An arginine stands on a helix of the putative HNH nuclease YajD, offering a binder both a positive charge and a long aliphatic stem to pack against. Near it lie a loop bearing histidine and valine and a short strand with backbone available for hydrogen bonding. This surface is the target for a minibinder of 68 residues.

The target, possibly one domain of the full protein: MPDLRFTVCPRCKRLKPQLGGLRYCSECEAEVKRERAERRDYKREYEKRQAKEDPRYRRFYKSREWRMTSRQYAVDHGHRCEECGAVGTDVHHVQPIQTEEGWRRRFDQSNLRLLCVKCHNKAHGREFGQFHV

The starting binder: QSEAERLADELDEAFGYPFEPHGPLARASQRIDRNLASGRYSKDELRRAEASIKDPDARAFLQVFIDQ

The predicted pose of the binder on its target:
């Protein structure tokens, strides 16, 4: 066997064989590839949802005012889930904007909550899983 | 492109999408948590990523992980 040379994987910092110009170790190559695919898939699915959405709501979610409002809300709450204290990543309308009241209050901070994925799913399941879906 | 620059680009991009449970920000958050817990990320690496972030709100988000 020819002697193998080793380099440090830039992602995990473990030594890896220097093979064929690969930047990362095999585990990290697979992870990066998966992450890139997830970002492309989400972007594609998001655009499909936007094409089917009523233009009123599509414009709202893309608007600078909503982006600034939701971002400021998250900052004001320290990026913490209001239910459990984990990092919050979902700015959720308590009254959905598809209702008349929710639309009137679409920018009202009293109509917003910052949630993590787990708390969002729990609240969503409570509202829909038994009675409406 | 460095790992810090990759993360910074990802966070800058994620802030262009709605804050929703399976969106890119939520996925990035979960990965940062896992990598900090496993030792694959250090806080110095997060500080380097933070320095490369263009969106001030994305930078504030990453600061939360640094401050934990």
């Amino acid at each position: 066997m020819p002697d193998l040379r080793f380099t440090v994987c830039p992602r995990c910092k473990r030594l890896k064989p220097q093979l064929g110009g690969l930047r990362y170790c095999s585990e990290c190559e697979a992870e990066v590839k998966r992450e890139r695919a997830e970002r492309r898939d989400y972007k594609r699915e998001y655009e499909k949802r936007q094409a089917k959405e009523d233009p009123r709501y599509r414009r709202f979610y893309k608007s600078r005012e909503w982006r600034m409002t939701s971002r400021q809300y998250a900052v004001d709450h320290g990026h913490r889930c209001e239910e459990c204290g984990a990092v919050g990543t979902d700015v959720h309308h308590v009254q959905p904007i598809q209702t008349e009241e929710g639309w009137r209050r679409r920018f009202d901070q009293s109509n917003l909550r910052l949630l993590c994925v787990k708390c969002h799913n729990k609240a969503h399941g409570r509202e829909f899983g038994q009675f409406h879906v | 492109q460095s790992e810090a620059e990759r993360l910074a680009d990802e966070l800058d991009e994620a802030f262009g999408y709605p804050f929703e449970p399976h969106g890119p920000l939520a996925r990035a958050s979960q990965r940062i948590d896992r990598n900090l817990a496993s030792g694959r990320y250090s806080k110095d690496e997060l500080r380097r990523a933070e320095a490369s972030i263009k969106d001030p709100d994305a930078r504030a988000f990453l600061q939360v992980f640094i401050d934990q």

The arginine is the target's Arg71. At the start, the binder's Asp55 and Asp57 form salt bridges with it, while Phe15 and Phe19 pack against it. The binder loop that carries Phe19 pairs with the target strand from Thr89 to Val91, and the binder's fourth helix rests on the target's His79 and Val87.

All structures here are computed, and the effect of each substitution is inferred from those models rather than measured. Each mutant is built on the baseline, meaning the best design so far, and compared with it.

Substituting Ser29 to His, in the binder's second helix, lowers the predicted affinity. The serine only grazes the target's Val87 and Thr89, whereas the histidine packs against both. Added contact is not necessarily favorable: a bulky, polar ring may fit poorly beside these branched side chains. Ser29 stays.

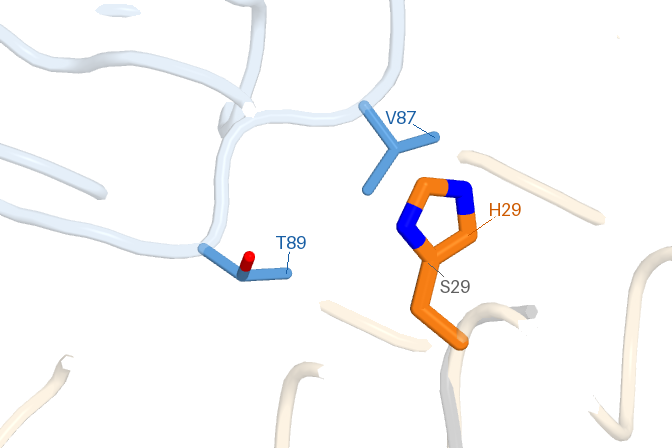
Ser29 to His beside Val87 and Thr89, with the old side chain in gray, the new one in orange and target residues in blue. Here and below, any dashes link polar atoms that lie close in one sampled model; only those that persist from model to model count as bonds in the text.

The Leu25 to Tyr mutant, altered in the same helix, is predicted to bind less strongly than the baseline. Both side chains pack against the target's Thr89, and the binder's Val64 even gains contact with the target's Arg80 and Val87. The contacts do not explain the loss, though the tyrosine hydroxyl finds no partner on the target. Leucine is retained.

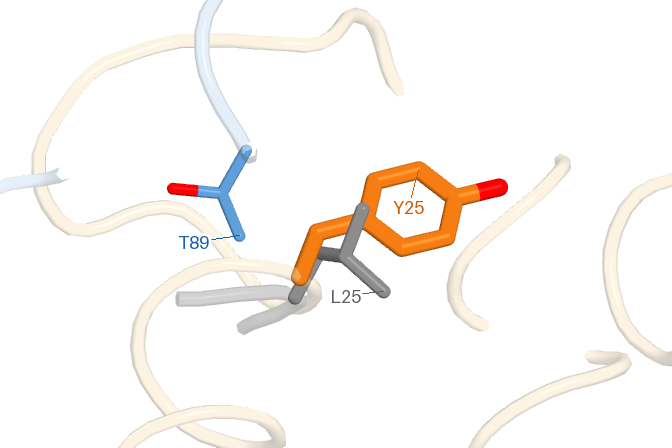
Leu25 to Tyr beside the target's Thr89.

Changing Gln68 to Trp, at the binder's C-terminus, seems to hurt predicted binding. The glutamine makes only glancing contact with the target's Arg80 and Val87, while the tryptophan lies against Arg80. Indole rings often pair well with arginine, but at an exposed chain end the contact may not repay the cost of ordering so large a group. The substitution is dropped.

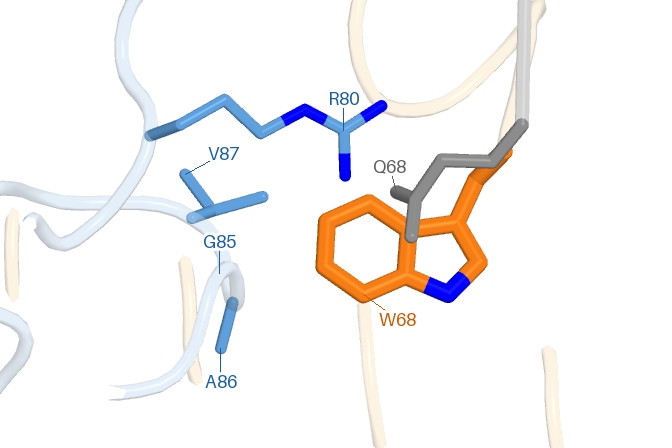
Gln68 to Trp near the target's Arg80, Gly85, Ala86 and Val87.

Phe65 to Ile, in the fourth helix, is a computed improvement on the baseline. Either residue packs against the target's Val87, but with isoleucine the binder's Val64 also reaches the target's Arg80 and Val87, and the binder's Asp57 gains a backbone hydrogen bond to the target's His79. A smaller side chain plausibly lets the helix settle against the target loop. The Val64 contacts are unlikely to be the whole reason, since the Tyr25 mutant has them too. Ile65 enters the baseline.

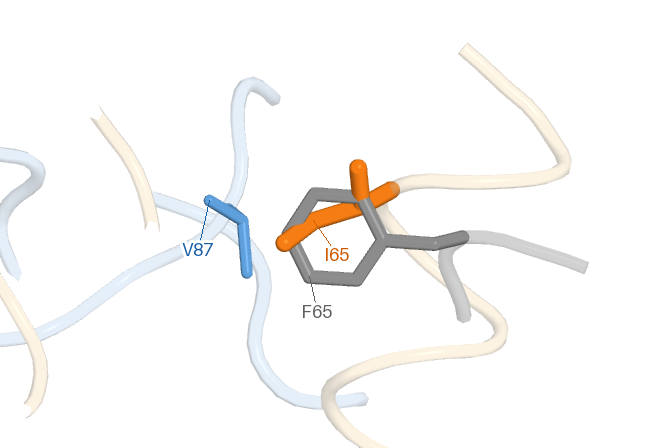
Phe65 to Ile beside the target's Val87.

With Asp57 to Ser in place, also in the fourth helix, the modelled binder appears to match the baseline. The aspartate packs against the target's Arg71 and forms a salt bridge with it. Serine offers a hydrogen bond instead and keeps the backbone bond to the target's His79. The charge seems dispensable here, perhaps because the binder's Asp55 is also available to the arginine. With nothing gained, Asp57 remains.

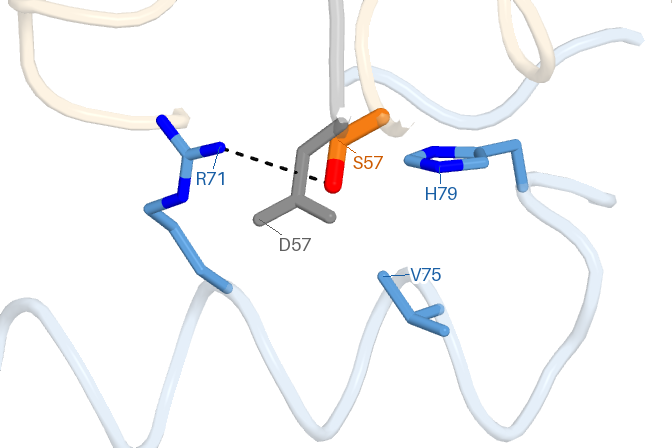
Asp57 to Ser with the target's Arg71, Val75 and His79.

When Pro18 to Val is combined with Asp57 to Tyr, the predicted interaction suffers. In the binder's loop, position 18 trades packing on the target's Tyr46 for packing on its Tyr61. The new Tyr57 lies against the target's Arg71 and Val75 and hydrogen bonds to its Gln72, but loses the salt bridge and the backbone bond to His79. A loop loosened by removing proline or a helix displaced by tyrosine could be responsible, and this mutant cannot separate the two. Neither is kept.

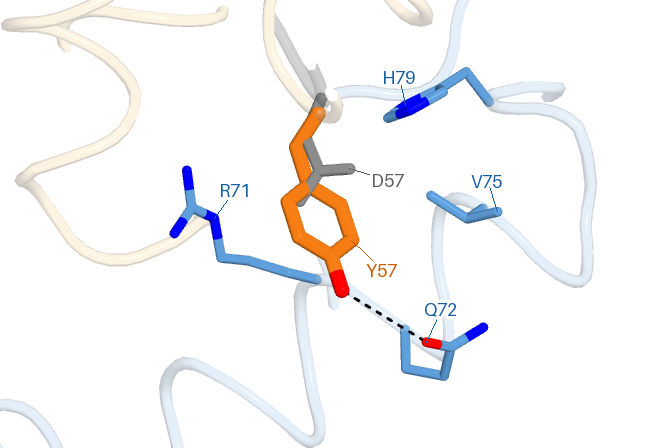
Asp57 to Tyr with the target's Arg71, Gln72, Val75 and His79.

Substituting Phe61 to Trp, in the fourth helix, raises the predicted affinity. The phenylalanine packs against the target's His79, Val87 and Thr89. Tryptophan keeps His79 and Val87 and adds a hydrogen bond to the backbone of the target's Gly88, while the binder's Gln68 gains one to the backbone of the target's Gly85. An indole may suit this loop because it combines a broad nonpolar face with an NH donor. Trp61 is carried forward.

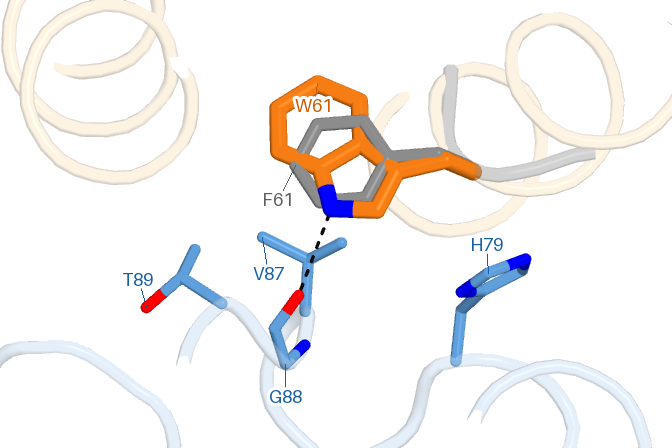
Phe61 to Trp with the target's His79, Val87, Gly88 and Thr89.

The Ser2 to Gln mutant, altered near the binder's N-terminus, is expected to bind about as strongly as the baseline. The longer side chain packs against and hydrogen bonds to the target's Arg23, which serine scarcely reaches. The binder's Gln1 loses its backbone bond to the same arginine, so one peripheral contact seems simply to replace another. Ser2 stays.

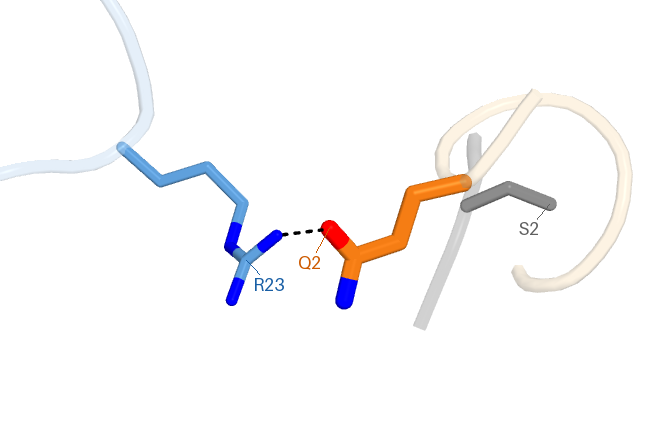
Ser2 to Gln beside the target's Arg23.

Changing Ser52 to Ala, in the third helix, seems to do nothing to predicted binding. Neither residue has a lasting contact with the target. Alanine generally favors a helix, but no benefit shows at the interface, and the baseline stands.

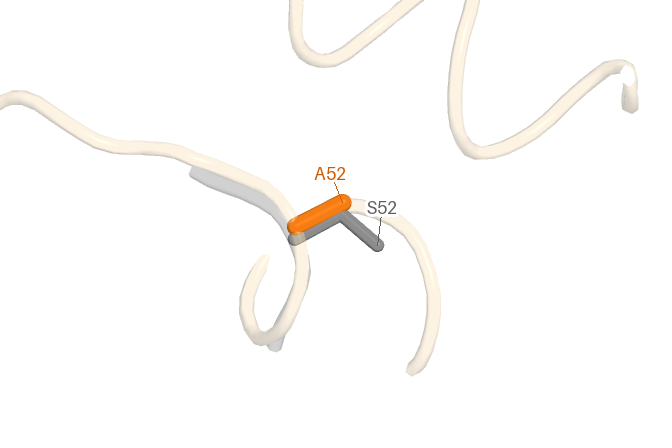
Ser52 to Ala, with no target residue close enough to be drawn.

Glu20 to Gly together with Gly23 to Ser, both in the loop after the first helix, is a computed improvement on the baseline. Position 20 gives up a hydrogen bond to the target's Tyr42 and a salt bridge to its Arg49, but keeps its backbone pairing with Thr89. Position 23 only brushes the target, at Tyr42 before and Thr89 after. Meanwhile the binder's Phe15 gains packing on the target's Arg71, and the binder's Pro18 on the target's Trp66 and Arg67. Moving the glycine may let the loop fit closer to the arginine's helix, though neither substitution can be credited alone. Both join the baseline.

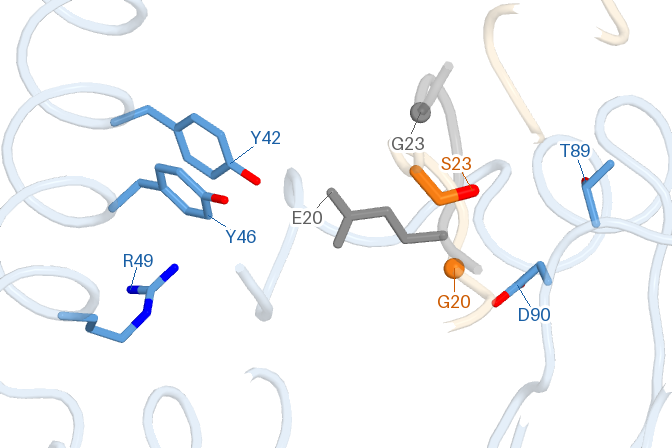
Glu20 to Gly and Gly23 to Ser with the target's Tyr42, Tyr46, Arg49, Thr89 and Asp90.

With Val64 to His in place, in the fourth helix, the binder is predicted to fall far below the baseline. Valine nestles among the target's His79, Arg80 and Val87. Histidine keeps the latter two and hydrogen bonds to the backbone of the target's Gly85, but loses His79. Farther off, the binder's Phe15 stops packing on the target's Arg71, and the binder's His22 leaves the target's Gln130. The ring is probably too large or too polar for this niche and shifts the whole binder. Val64 is retained.

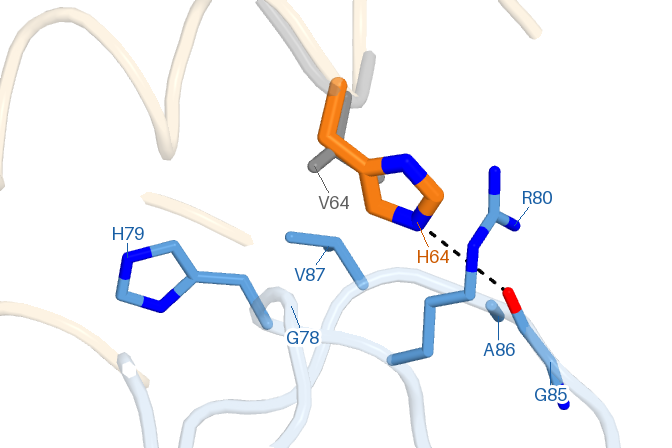
Val64 to His with the target's Gly78 to Arg80 and Gly85 to Val87, the old binder laid onto the new pose.

On substituting Ile65 to Leu, the predicted interaction is essentially unaffected. Both isomers pack against the target's Val87, amid minor rearrangements elsewhere. Given the earlier result for phenylalanine, a medium aliphatic side chain seems to matter more than where it branches. Ile65 stays.

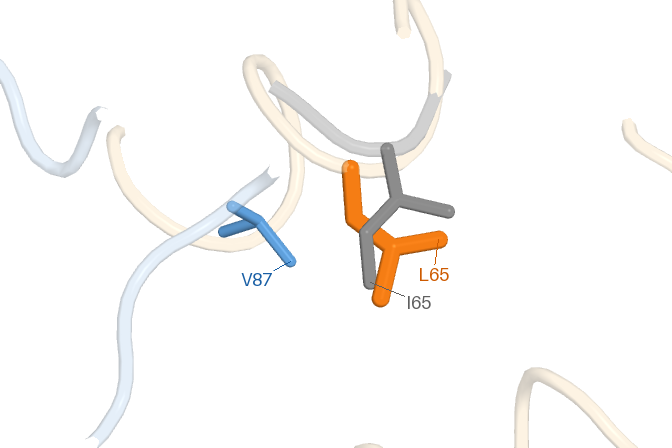
Ile65 to Leu beside the target's Val87, the old binder laid onto the new pose.

Substituting Pro21 to Tyr, in the binder's loop, leaves the predicted affinity about where it is. Proline packs against the target's Asp90, His120 and His132. Tyrosine keeps His120, makes a backbone hydrogen bond to Asp90, and both packs against and hydrogen bonds to the target's Asn121. These gains may be offset by the loss of His132 and of proline's rigidity. The baseline keeps Pro21.

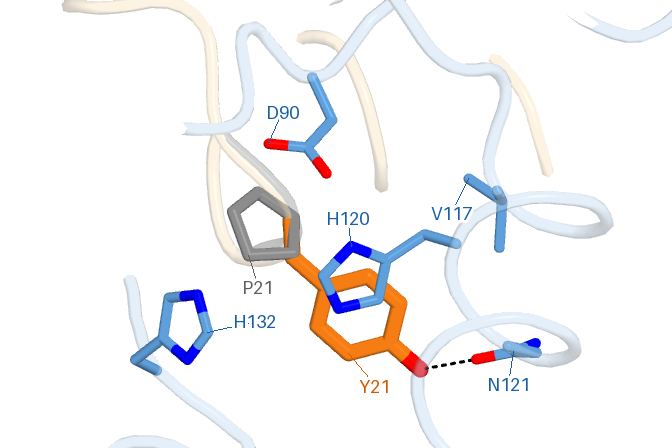
Pro21 to Tyr with the target's Asp90, Val117, His120, Asn121 and His132, the old binder laid onto the new pose.

The mutant carrying Phe15 to Met and Trp61 to Phe is predicted to bind about as strongly as the baseline. At the end of the first helix, methionine reproduces phenylalanine's packing on the target's Arg71 and His79 and its backbone bond to Arg71. Phe61 still covers the target's His79, Val87 and Thr89, but lacks the bond to Gly88. Either tryptophan matters less in this baseline or methionine compensates, and the pair cannot show which. Phe15 and Trp61 remain.

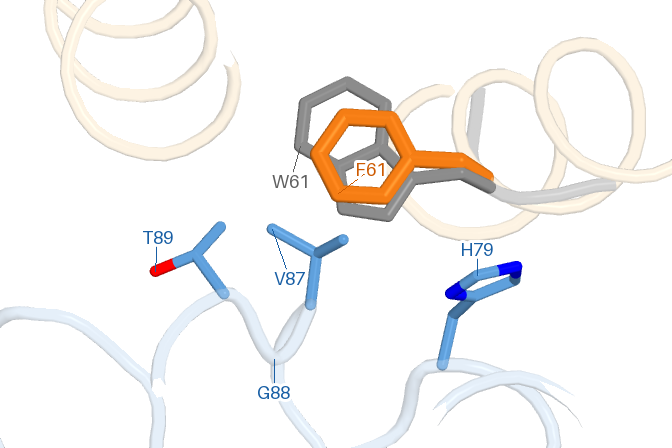
Trp61 to Phe with the target's His79, Val87, Gly88 and Thr89.

Changing Phe15 to Arg seems to hurt predicted binding. The new side chain still packs against the target's Arg71, but brings a like charge beside it and loses both the backbone bond and the contact with His79. The binder's Pro18 also leaves the target's Trp66, and the binder's Phe19 leaves the target's Ser70. Charge repulsion is a likely cause, consistent with neutral methionine preserving the local contacts. Phe15 stays.

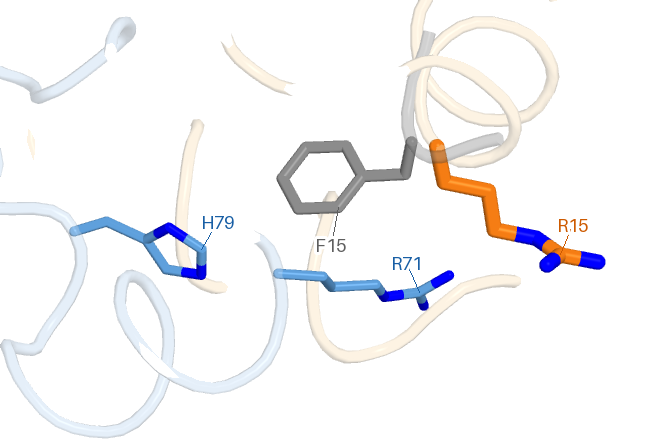
Phe15 to Arg with the target's Arg71 and His79.

Gln30 to Thr, in the second helix, brings no appreciable computed change from the baseline. Glutamine packs against the target's Val117, which the shorter threonine hardly reaches. That contact evidently contributes little, and the substitution is not adopted.

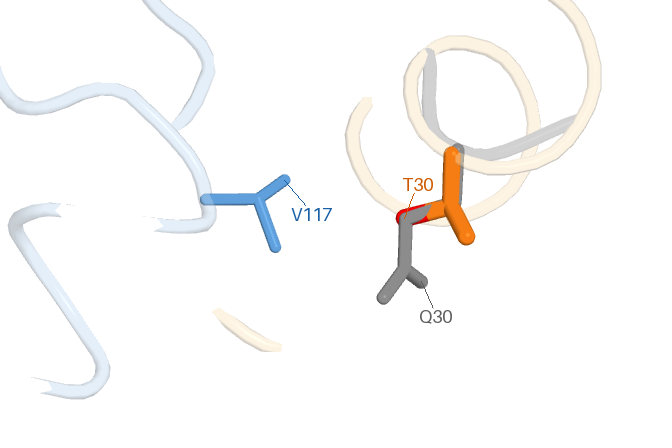
Gln30 to Thr near the target's Val117.

With Leu25 to Gln in place, the modelled binder appears to underperform the baseline. By now the leucine only skims the target's Gly88 and Thr89, and glutamine likewise skims Thr89. The losses lie elsewhere: the binder's Phe15 stops packing on the target's Arg71 and His79, and the binder's Phe19 loses its backbone bond to the target's Ser70. Since tyrosine also fares worse here, leucine's size and nonpolar character may help hold the binder's own interface residues in position. Leu25 is retained.

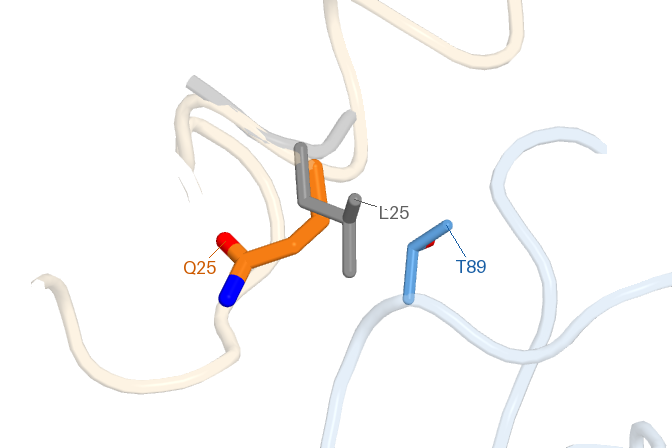
Leu25 to Gln near the target's Thr89, the old binder laid onto the new pose.

The best design overall carries Glu20 to Gly, Gly23 to Ser, Phe61 to Trp and Phe65 to Ile. It is predicted to bind far better than the starting binder, and its interface is modelled with confidence.

The final binder: QSEAERLADELDEAFGYPFGPHSPLARASQRIDRNLASGRYSKDELRRAEASIKDPDARAWLQVIIDQ

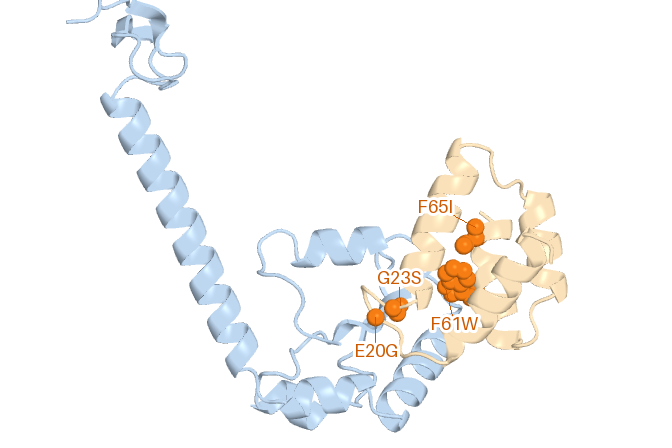
The final complex, with the target in pale blue, the binder in pale orange and side chains that differ from the start as orange spheres.

Around the target's Arg71, the predictions favor nonpolar packing with polar partners alongside. Binder position 15 suits phenylalanine, and possibly methionine, while Asp55 and Asp57 supply salt bridges, although serine serves as well at 57. Phe19, never varied, spans the target's Ser70, Arg71, Ala74, His79, Thr89 and Val91. Its loop does best with Pro18 against the target's Trp66 and Arg67, and with Gly20 and Ser23 together, the glycine pairing with the backbone of the target's Thr89. The binder's Pro21 and His22 extend the interface to the target's His132, and tyrosine is tolerated at 21.

Against the target's His79, Arg80 and Val87, the predictions favor a closely fitted fourth helix, with an aromatic ring at 61 (tryptophan has some advantage), a compact valine at 64, and isoleucine or leucine at 65. Leucine is preferred at 25 despite its slight contact, while the substitutions tried at 2, 30 and 52 make little difference. The predictions disfavor a positive charge at 15, histidine at 29, tryptophan at 68, Val18 combined with Tyr57 and, most strongly, histidine at 64. On this surface, a new side-chain contact appears to count for less than keeping the binder's loop and fourth helix well seated.